# Nanobody substitutions against a DUF2185 protein

The target is a DUF2185 domain-containing protein from Pseudomonadota, possibly a single domain of a longer chain. Its binding site spans strands and loops that mix nonpolar side chains with acidic ones.

Target sequence: MFDDLRLGVYCCGHVFRRERAVLLVVRDGTDWQFLCGGVDHSDPDEPYHVCIAGLLDEDGTLAEVSDLAPDAEAERQRPGADWLRTLGCH

Starting nanobody sequence: QLQLVESGGGLVQAGGSMRLSCAASGSIIGFIMGWHRQAPGKQRELVAAINSRGTDYDDSVKGRFTISRDNTKNTVYLQMNSLKVEDTAVYYCARWKYLGPEDPYWGQGTQVTVSS

Folding the sequences together gives this model.
């Protein structure tokens, strides 16, 4: 669970505009990035900075990755599917 | 400091095949990996990109080139089939972040020359 629902996180434009679901979560150091999982990010206003509460209101299953370690990623095949977690090198 | 080391380039006849490798000294997890190429007098262009969820290709290589990765070896591959003279270029491995304005990290590049 995310302990502070006011936690500021980042997302891609596709997620921000609700065009695509969150299928990839990446920790860049201690930062949180909630991403559609595509490689086609060309939005000049990225990253969008939002409260985690807003993302959780749309998809409560995002709370399942609250234990994701710094510099790691979690990905899933579709909304509601299990997360596959991968640690990065440190 | 990250190092990206390309290998596998060289001379090949048109219609032939070649496989490029890119060994990363650091993690590829949490990043987009890919290949770009630059022909003489032209701008560097994206050829293929890969992440944990999938791949994307420039239209000029779709169906002929395949990008893949091995997370346990921190290595990305580019299999190039049905090569054309137009594919002649220096091929660069790249790593970049999903979000943010930072430029990619680039390898030194490997020459691919396709002869008729």
């Amino acid at each position: 669970m995310f302990d502070d629902l006011r936690l500021g996180v980042y997302c891609c434009g596709h997620v921000f505009r609700r065009e695509r679901a969150v299928l990839l979560v990446v920790r860049d150091g201690t930062d949180w990035q909630f991403l559609c999982g595509g490689v086609d990010h060309s939005d000049p206003d990225e990253p969008y900075h939002v409260c985690i509460a807003g993302l959780l209101d749309e998809d409560g299953t995002l709370a399942e990755v609250s234990d994701l370690a710094p510099d790691a990623e979690a990905e899933r095949q579709r909304p509601g599917a299990d997360w596959l977690r991968t640690l990065g090198c440190h | 400091q990250l190092q990206l080391v390309e290998s596998g380039g060289g001379l090949v006849q048109a219609g032939g095949s070649m496989r490029l490798s890119c060994a990363a000294s650091g993690s590829i997890i949490g990043f987009i990996m890919g290949w770009h190429r630059q022909a003489p007098g032209k701008q560097r262009e994206l050829v293929a990109a890969i992440n944990s969820r999938g791949t994307d290709y420039d239209d000029s290589v779709k169906g002929r080139f395949t990008i893949s990765r091995d997370n346990t070896k921190n290595t990305v591959y580019l299999q190039m089939n049905s090569l054309k003279v137009e594919d002649t270029a220096v091929y660069y491995c790249a790593r970049w972040k999903y979000l943010g304005p930072e430029d990619p990290y680039w390898g030194q590049g490997t020459q691919v020359t396709v002869s008729s």

All structures and outcomes here are computed predictions, and none is measured. Residues are numbered sequentially along each chain, without an antibody scheme.

Initially, the binder's CDR1 lies against target Glu73 and Thr86, CDR2 against Val39 and Glu75, and CDR3 against Leu35 and Pro47. Each variant is made from the reference, the best design so far, and compared with it. All substitutions are in the binder.

## N51D, Y98W and L99I

Problem: How do N51D in CDR2 and Y98W and L99I in CDR3 affect the starting design?

Solution: Predicted affinity decreases sharply. In the reference, binder Asn51 hydrogen-bonds to the backbone of target Gly37, while binder Tyr98 and Leu99 rest against target Leu35 and its neighbours. The variant cannot be placed reliably, so no single substitution takes the blame.

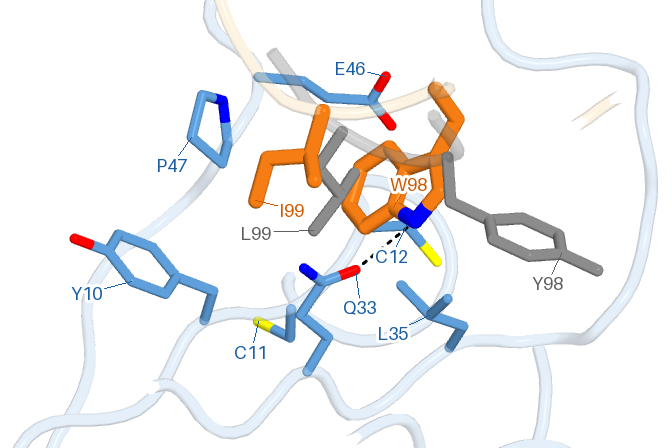
L99I and Y98W near target Cys12, Leu35 and Pro47, with old side chains gray, new ones orange and target residues blue. These views use one predicted model apiece and draw its polar contacts as dashes; the discussion ignores those that don't recur across predictions.

## L99N

Problem: What happens when L99N alone puts an amide in CDR3?

Solution: Predicted affinity is about unchanged, and the reference stays. Leu99 touches a target patch including Tyr10, Cys12, Leu35 and Pro47. Asn99 instead meets target His41, Ser42 and Asp43, with hydrogen bonds to Ser42 and Glu46, and binder Tyr98 gains one to target Gln33. These polar contacts may offset the lost packing.

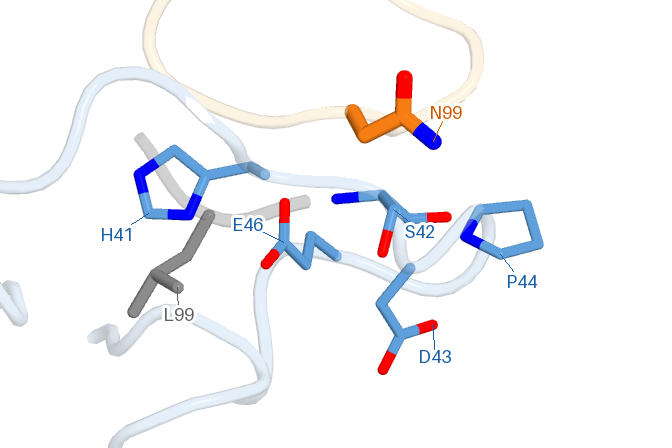
L99N near target His41, Ser42 and Glu46, with the old binder laid onto the new pose.

## I29T and R53L

Problem: What follows from I29T in CDR1 together with R53L in CDR2?

Solution: The pair is predicted to boost binding and becomes the reference. Thr29 keeps isoleucine's contacts, adds target Ala72 and hydrogen-bonds to the Leu87 backbone. Leu53 gives up arginine's salt bridge to target Glu75 and hydrogen bond to Arg76, but still lies against Leu23, Gly37 and Glu75. Either substitution could supply the gain.

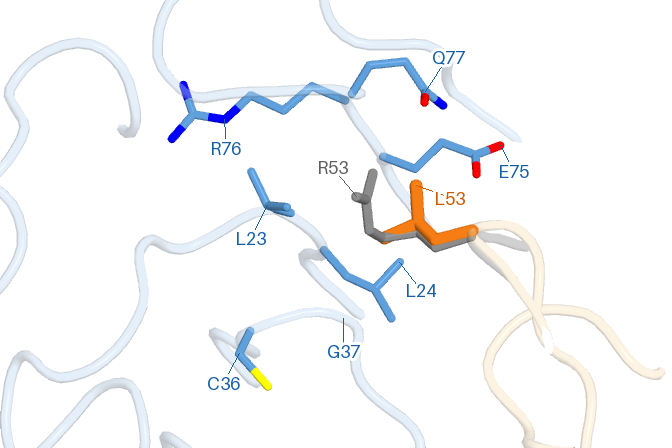
R53L beside target Leu23, Gly37 and Glu75.

## D56E and L99K

Problem: How does the binder fare with D56E in CDR2 and L99K in CDR3?

Solution: It is far less likely to bind, by the model, and has no dependable pose. Placing lysine's charge on leucine's largely nonpolar patch may be costly, though D56E could also contribute.

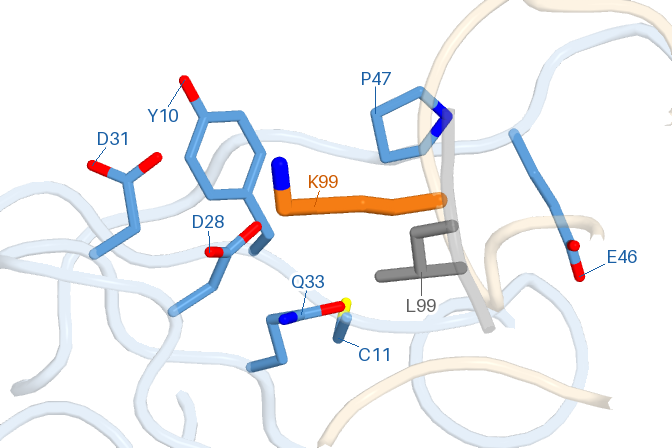
L99K near target Tyr10, Gln33 and Glu46.

## S52K

Problem: What does a positive charge in CDR2, from S52K, do?

Solution: Predicted affinity increases, and Lys52 is carried forward. Ser52 hydrogen-bonds to target Glu73 and Glu75. Lysine forms a salt bridge with Glu73, lies along Glu75 and reaches target Thr86 with a hydrogen bond. Its length and charge probably suit this acidic surface.

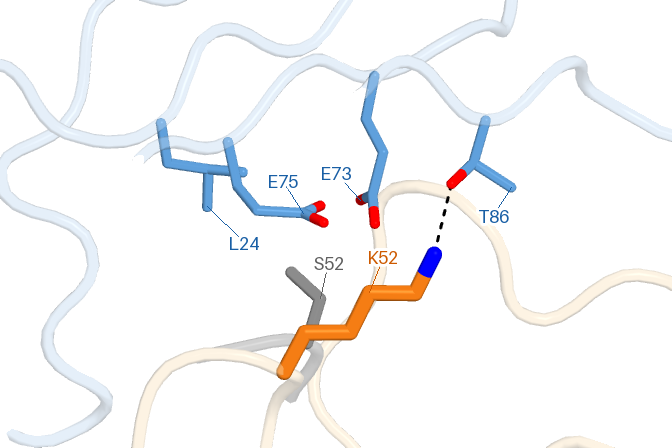
S52K with target Glu73, Glu75 and Thr86.

## T29N and L99Y

Problem: What is the effect of pairing T29N with L99Y?

Solution: They are predicted to diminish binding greatly. Thr29 contacts target Ala72, Glu73, Thr86 and Gly88, whereas Asn29 only grazes Glu73. Tyr99 gains a hydrogen bond to target Glu46 but loses Tyr10 and Cys11. Lost packing plausibly outweighs the new contacts.

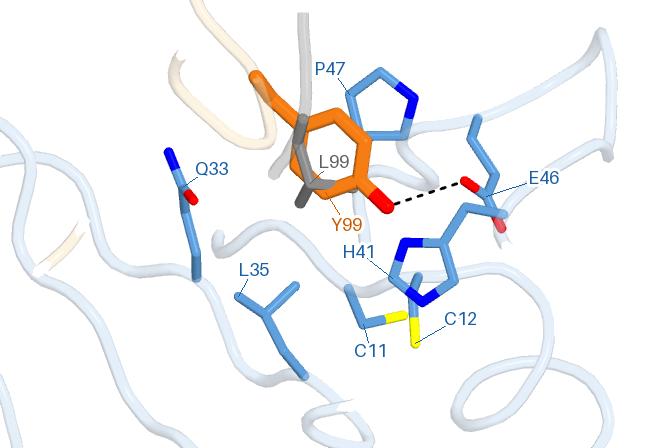
L99Y among target Cys12, Leu35 and Glu46.

## L53Q

Problem: How does the polar substitution L53Q compare with the reference?

Solution: By the model, this variant is less likely to bind. Gln53 trades leucine's packing against target Leu23, Gly37 and Glu75 for hydrogen bonds to the Leu23 and Arg76 backbones. An amide must shed water to form such bonds, so they may not repay the loss.

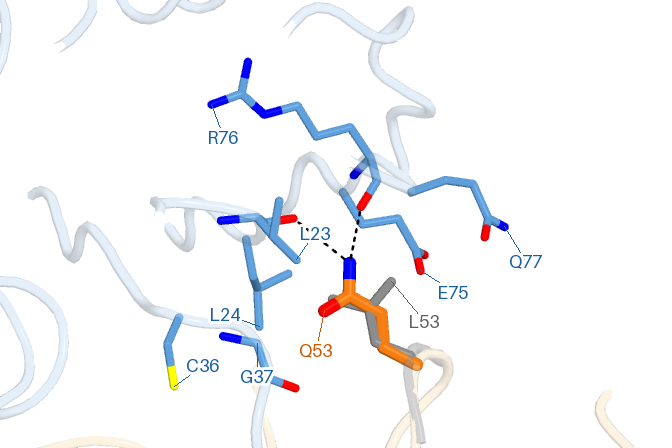
L53Q beside target Leu23, Glu75 and Arg76.

## I32T, N51S and G54E

Problem: What do I32T in CDR1 and N51S and G54E in CDR2 do together?

Solution: Predicted affinity decreases steeply, and no reliable complex emerges. Binder Ile32 and Asn51 normally press against target Val39, which binder Gly54 just brushes. Shortening two side chains and adding a charge nearby may disrupt this cluster.

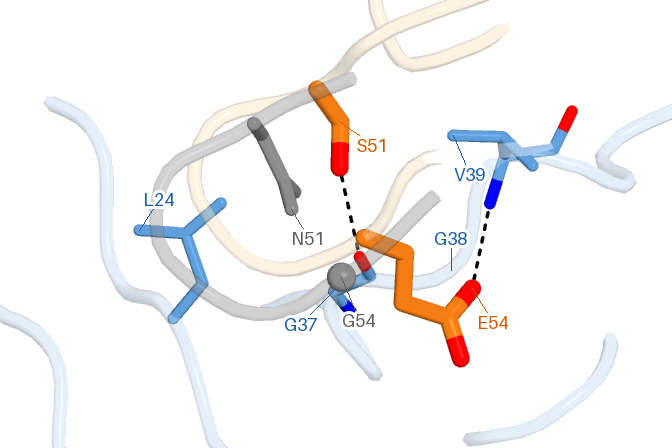
N51S and G54E near target Gly37 and Val39.

## S27F, I50R and Y98M

Problem: What results from S27F, I50R and Y98M, one in each CDR?

Solution: The model finds binding much less likely. In the reference, binder Ser27 touches target Cys89, binder Ile50 skims target Val39, and binder Tyr98 covers target Leu24, Val26 and Leu35. The variant's placement is too uncertain for contacts to explain the loss.

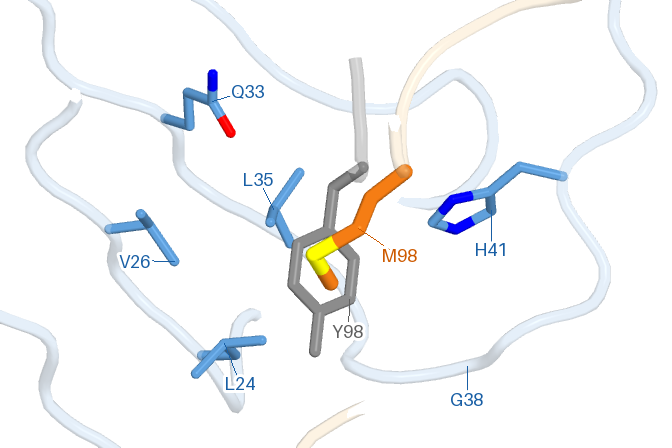
Y98M near target Leu24, Val26 and Leu35.

## L53N and D56S

Problem: How does CDR2 respond to L53N with D56S?

Solution: A large decrease in predicted affinity follows, with no trustworthy pose. Binder Asp56 has only marginal contact with target Val39 and Asp40, so losing leucine's packing at position 53 seems the likelier cause, although this pair cannot prove it.

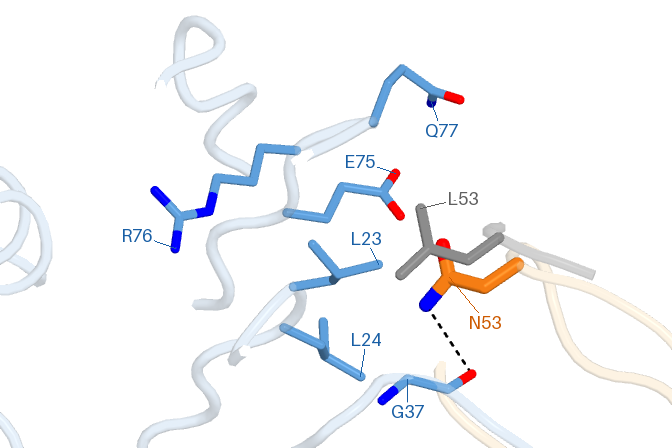
L53N near target Leu23, Gly37 and Glu75.

## T29I, M33S and P101F

Problem: What happens with T29I and M33S in CDR1 plus P101F in CDR3?

Solution: This variant is more likely to bind, by the model, and all three substitutions enter the reference. Ile29 keeps threonine's packing and extends it to target Leu87. Phe101 reaches target Tyr10 and Pro47, where proline has no stable contact, while position 33 has none before or after. Binder Tyr98 loses target Val26, and binder Leu99 loses target Tyr10. Added nonpolar contact may explain the gain, but no substitution is isolated.

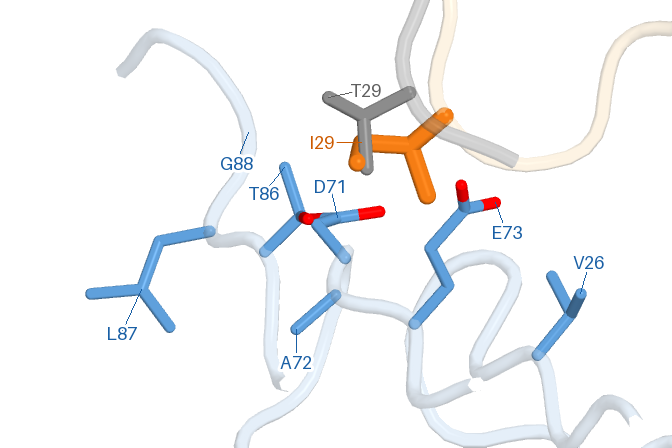
T29I among target Ala72, Thr86 and Leu87.

## I29S and L99N

Problem: What does L99N do when accompanied by I29S?

Solution: Together they are predicted to diminish binding severely, leaving the pose unresolved. Serine is probably too small to replace Ile29 against target Ala72 and Thr86 through Gly88. L99N alone is neutral in the starting design, which points toward I29S, though the reference has since changed.

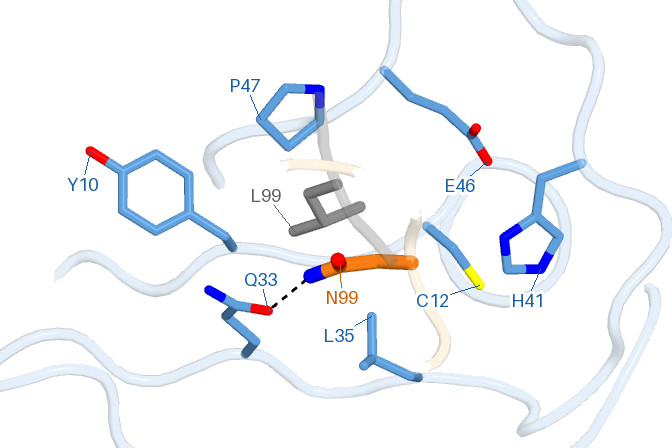
L99N near target Cys12, Leu35 and Pro47.

## I29R, G30M and F101R

Problem: How do the long side chains of I29R, G30M and F101R fare?

Solution: Predicted affinity decreases greatly. Arg29 forms salt bridges with target Asp28 and Asp71, and Arg101 with target Asp28 and Asp31. However, both positions lose their former packing, and Met30 lacks glycine's backbone hydrogen bond to target Glu73. Charge pairing apparently cannot replace that fit.

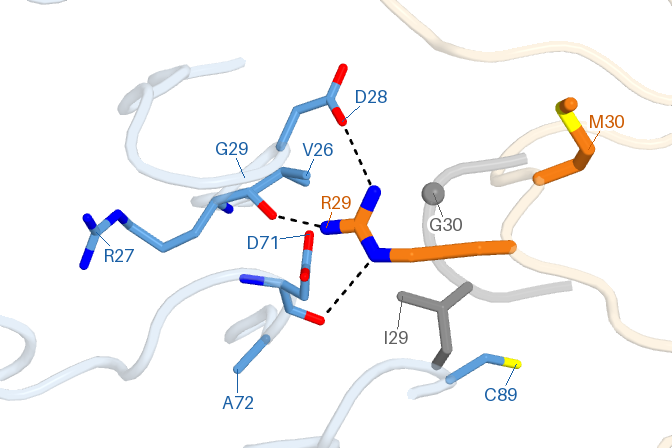
I29R and G30M near target Asp28 and Asp71, with the old binder laid onto the new pose.

## A49Y and Y98M

Problem: What comes of combining A49Y in CDR2 with Y98M?

Solution: Binding becomes far less likely, by the model, which settles on no clear pose. Binder Ala49 sits against target Val39, where tyrosine may be too bulky. Y98M also removes a ring from target Leu24 and Leu35, so either could be responsible.

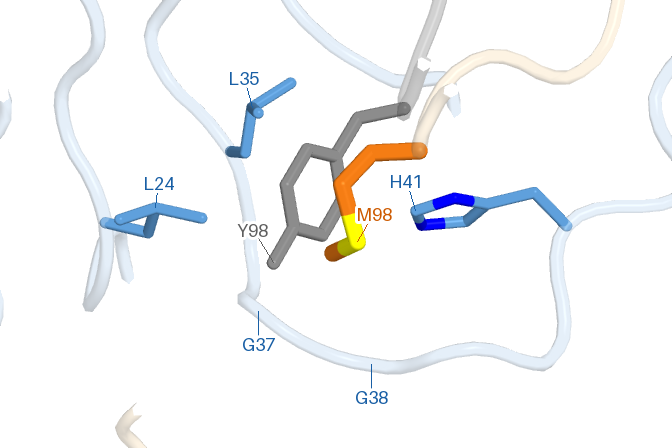
Y98M beside target Leu24 and Leu35.

## S27G and I29L

Problem: How do S27G and I29L affect CDR1?

Solution: They are predicted to diminish binding. Leu29 gains target Asp71 but loses Thr86 and Leu87, and Gly27 drops serine's faint contact with target Gly88. Isoleucine's branching may fit better, or glycine may loosen the loop.

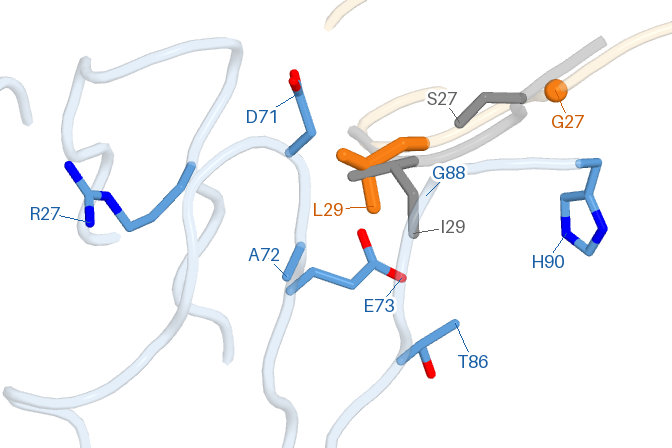
I29L and S27G near target Asp71, Thr86 and Gly88.

## F101L

Problem: What changes when F101L replaces a ring with a branched chain?

Solution: Predicted affinity holds roughly steady, and the reference keeps Phe101. Leucine retains target Pro47 but misses Tyr10, suggesting that the Tyr10 contact adds little.

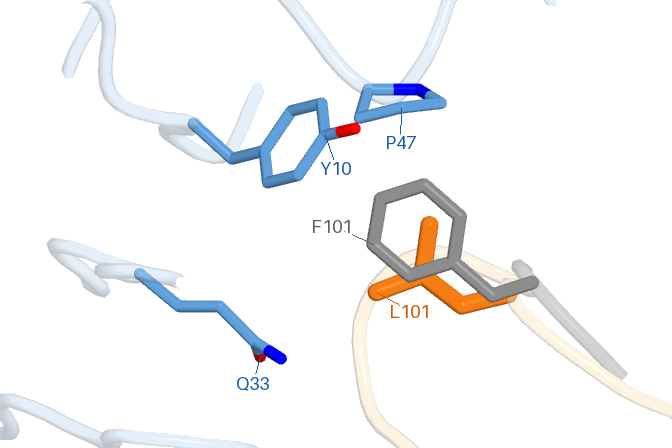
F101L with target Tyr10 and Pro47.

## I32E, K52S and Y98I

Problem: What is the combined effect of I32E, K52S and Y98I?

Solution: The variant shows a large decrease in predicted affinity. Glu32 puts a charge against nonpolar target Val39. Ser52 has only a hydrogen bond to target Glu73, in place of lysine's salt bridge and other contacts. Ile98 keeps target Leu35 but loses Leu24. Each plausibly contributes.

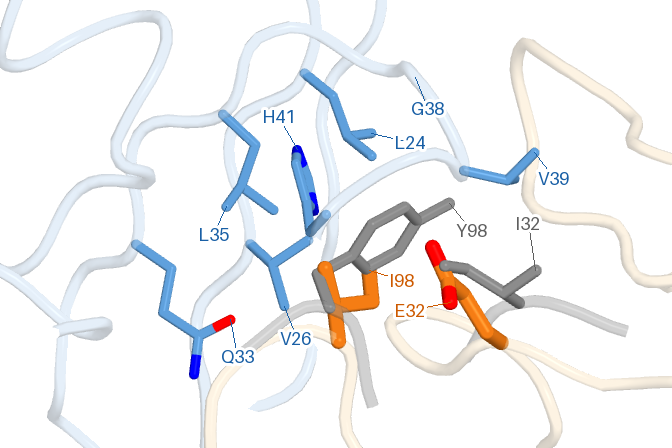
Y98I and I32E near target Leu24, Leu35 and Val39.

## L53N

Problem: What does L53N do on its own?

Solution: It is predicted to diminish binding strongly. Leucine rests on target Leu23, Gly37 and Glu75, whereas asparagine hardly reaches Gly37, Glu75 and Gln77. Like glutamine it loses the packing, and it may be too short to form glutamine's hydrogen bonds.

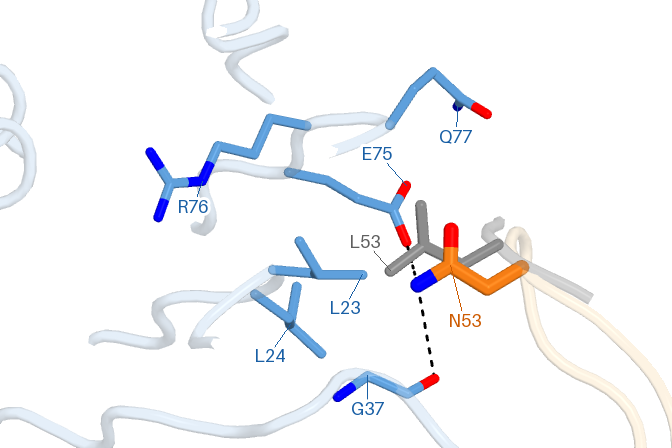
L53N beside target Gly37, Glu75 and Gln77.

## I29T and L99E

Problem: How does I29T fare alongside L99E?

Solution: By the model, the variant is much less likely to bind, and its pose is uncertain. Since an earlier reference carries Thr29, suspicion falls on Glu99, which would bring a negative charge near target Leu35 and acidic Glu46.

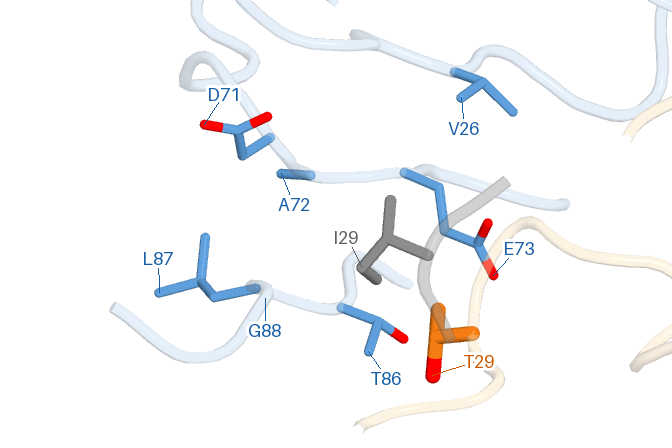
I29T near target Ala72, Glu73 and Thr86, with the variant laid onto the earlier design's pose.

## The resulting design

The best design carries M33S, S52K, R53L and P101F, with position 29 back at isoleucine. Its predicted affinity is far above that of the start, and its interface is modelled with confidence.

Final nanobody sequence: QLQLVESGGGLVQAGGSMRLSCAASGSIIGFISGWHRQAPGKQRELVAAINKLGTDYDDSVKGRFTISRDNTKNTVYLQMNSLKVEDTAVYYCARWKYLGFEDPYWGQGTQVTVSS

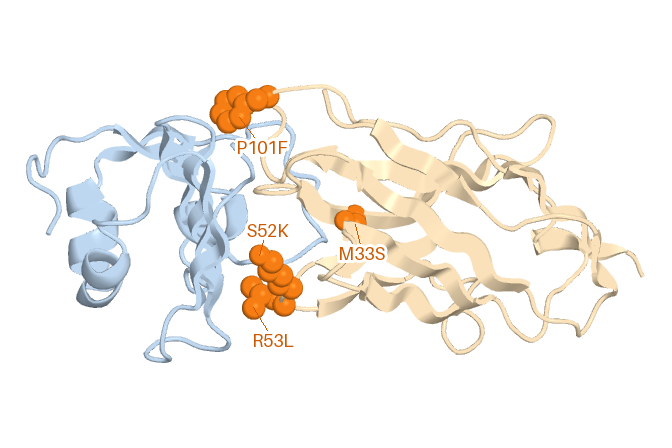
The whole complex, with the target pale blue, the binder pale orange and side chains that differ from the start as orange spheres.

## What this target wants from a binder

The clearest predictions, from single substitutions, favor lysine at binder position 52 against target Glu73, and leucine over an amide at 53 against target Leu23 and Gly37.

Less directly, they favor isoleucine or perhaps threonine at binder position 29, and retaining Gly30 with its backbone hydrogen bond. They also favor keeping binder Ile32, Ala49 and Asn51 around target Val39. In CDR3, the preferred design has Tyr98 and Leu99 over target Leu35, while phenylalanine or leucine at 101 serves against target Pro47. Binder Lys97 pairs with target Asp28, but is never varied.

The predictions argue against amides at 53 and, from combined substitutions only, against serine, asparagine or arginine at 29, polar residues at 32, replacing Tyr98, and charge at 99, where neutral asparagine is tolerated in the starting design. Overall, they favor polar bonds that add to close packing over those that displace it.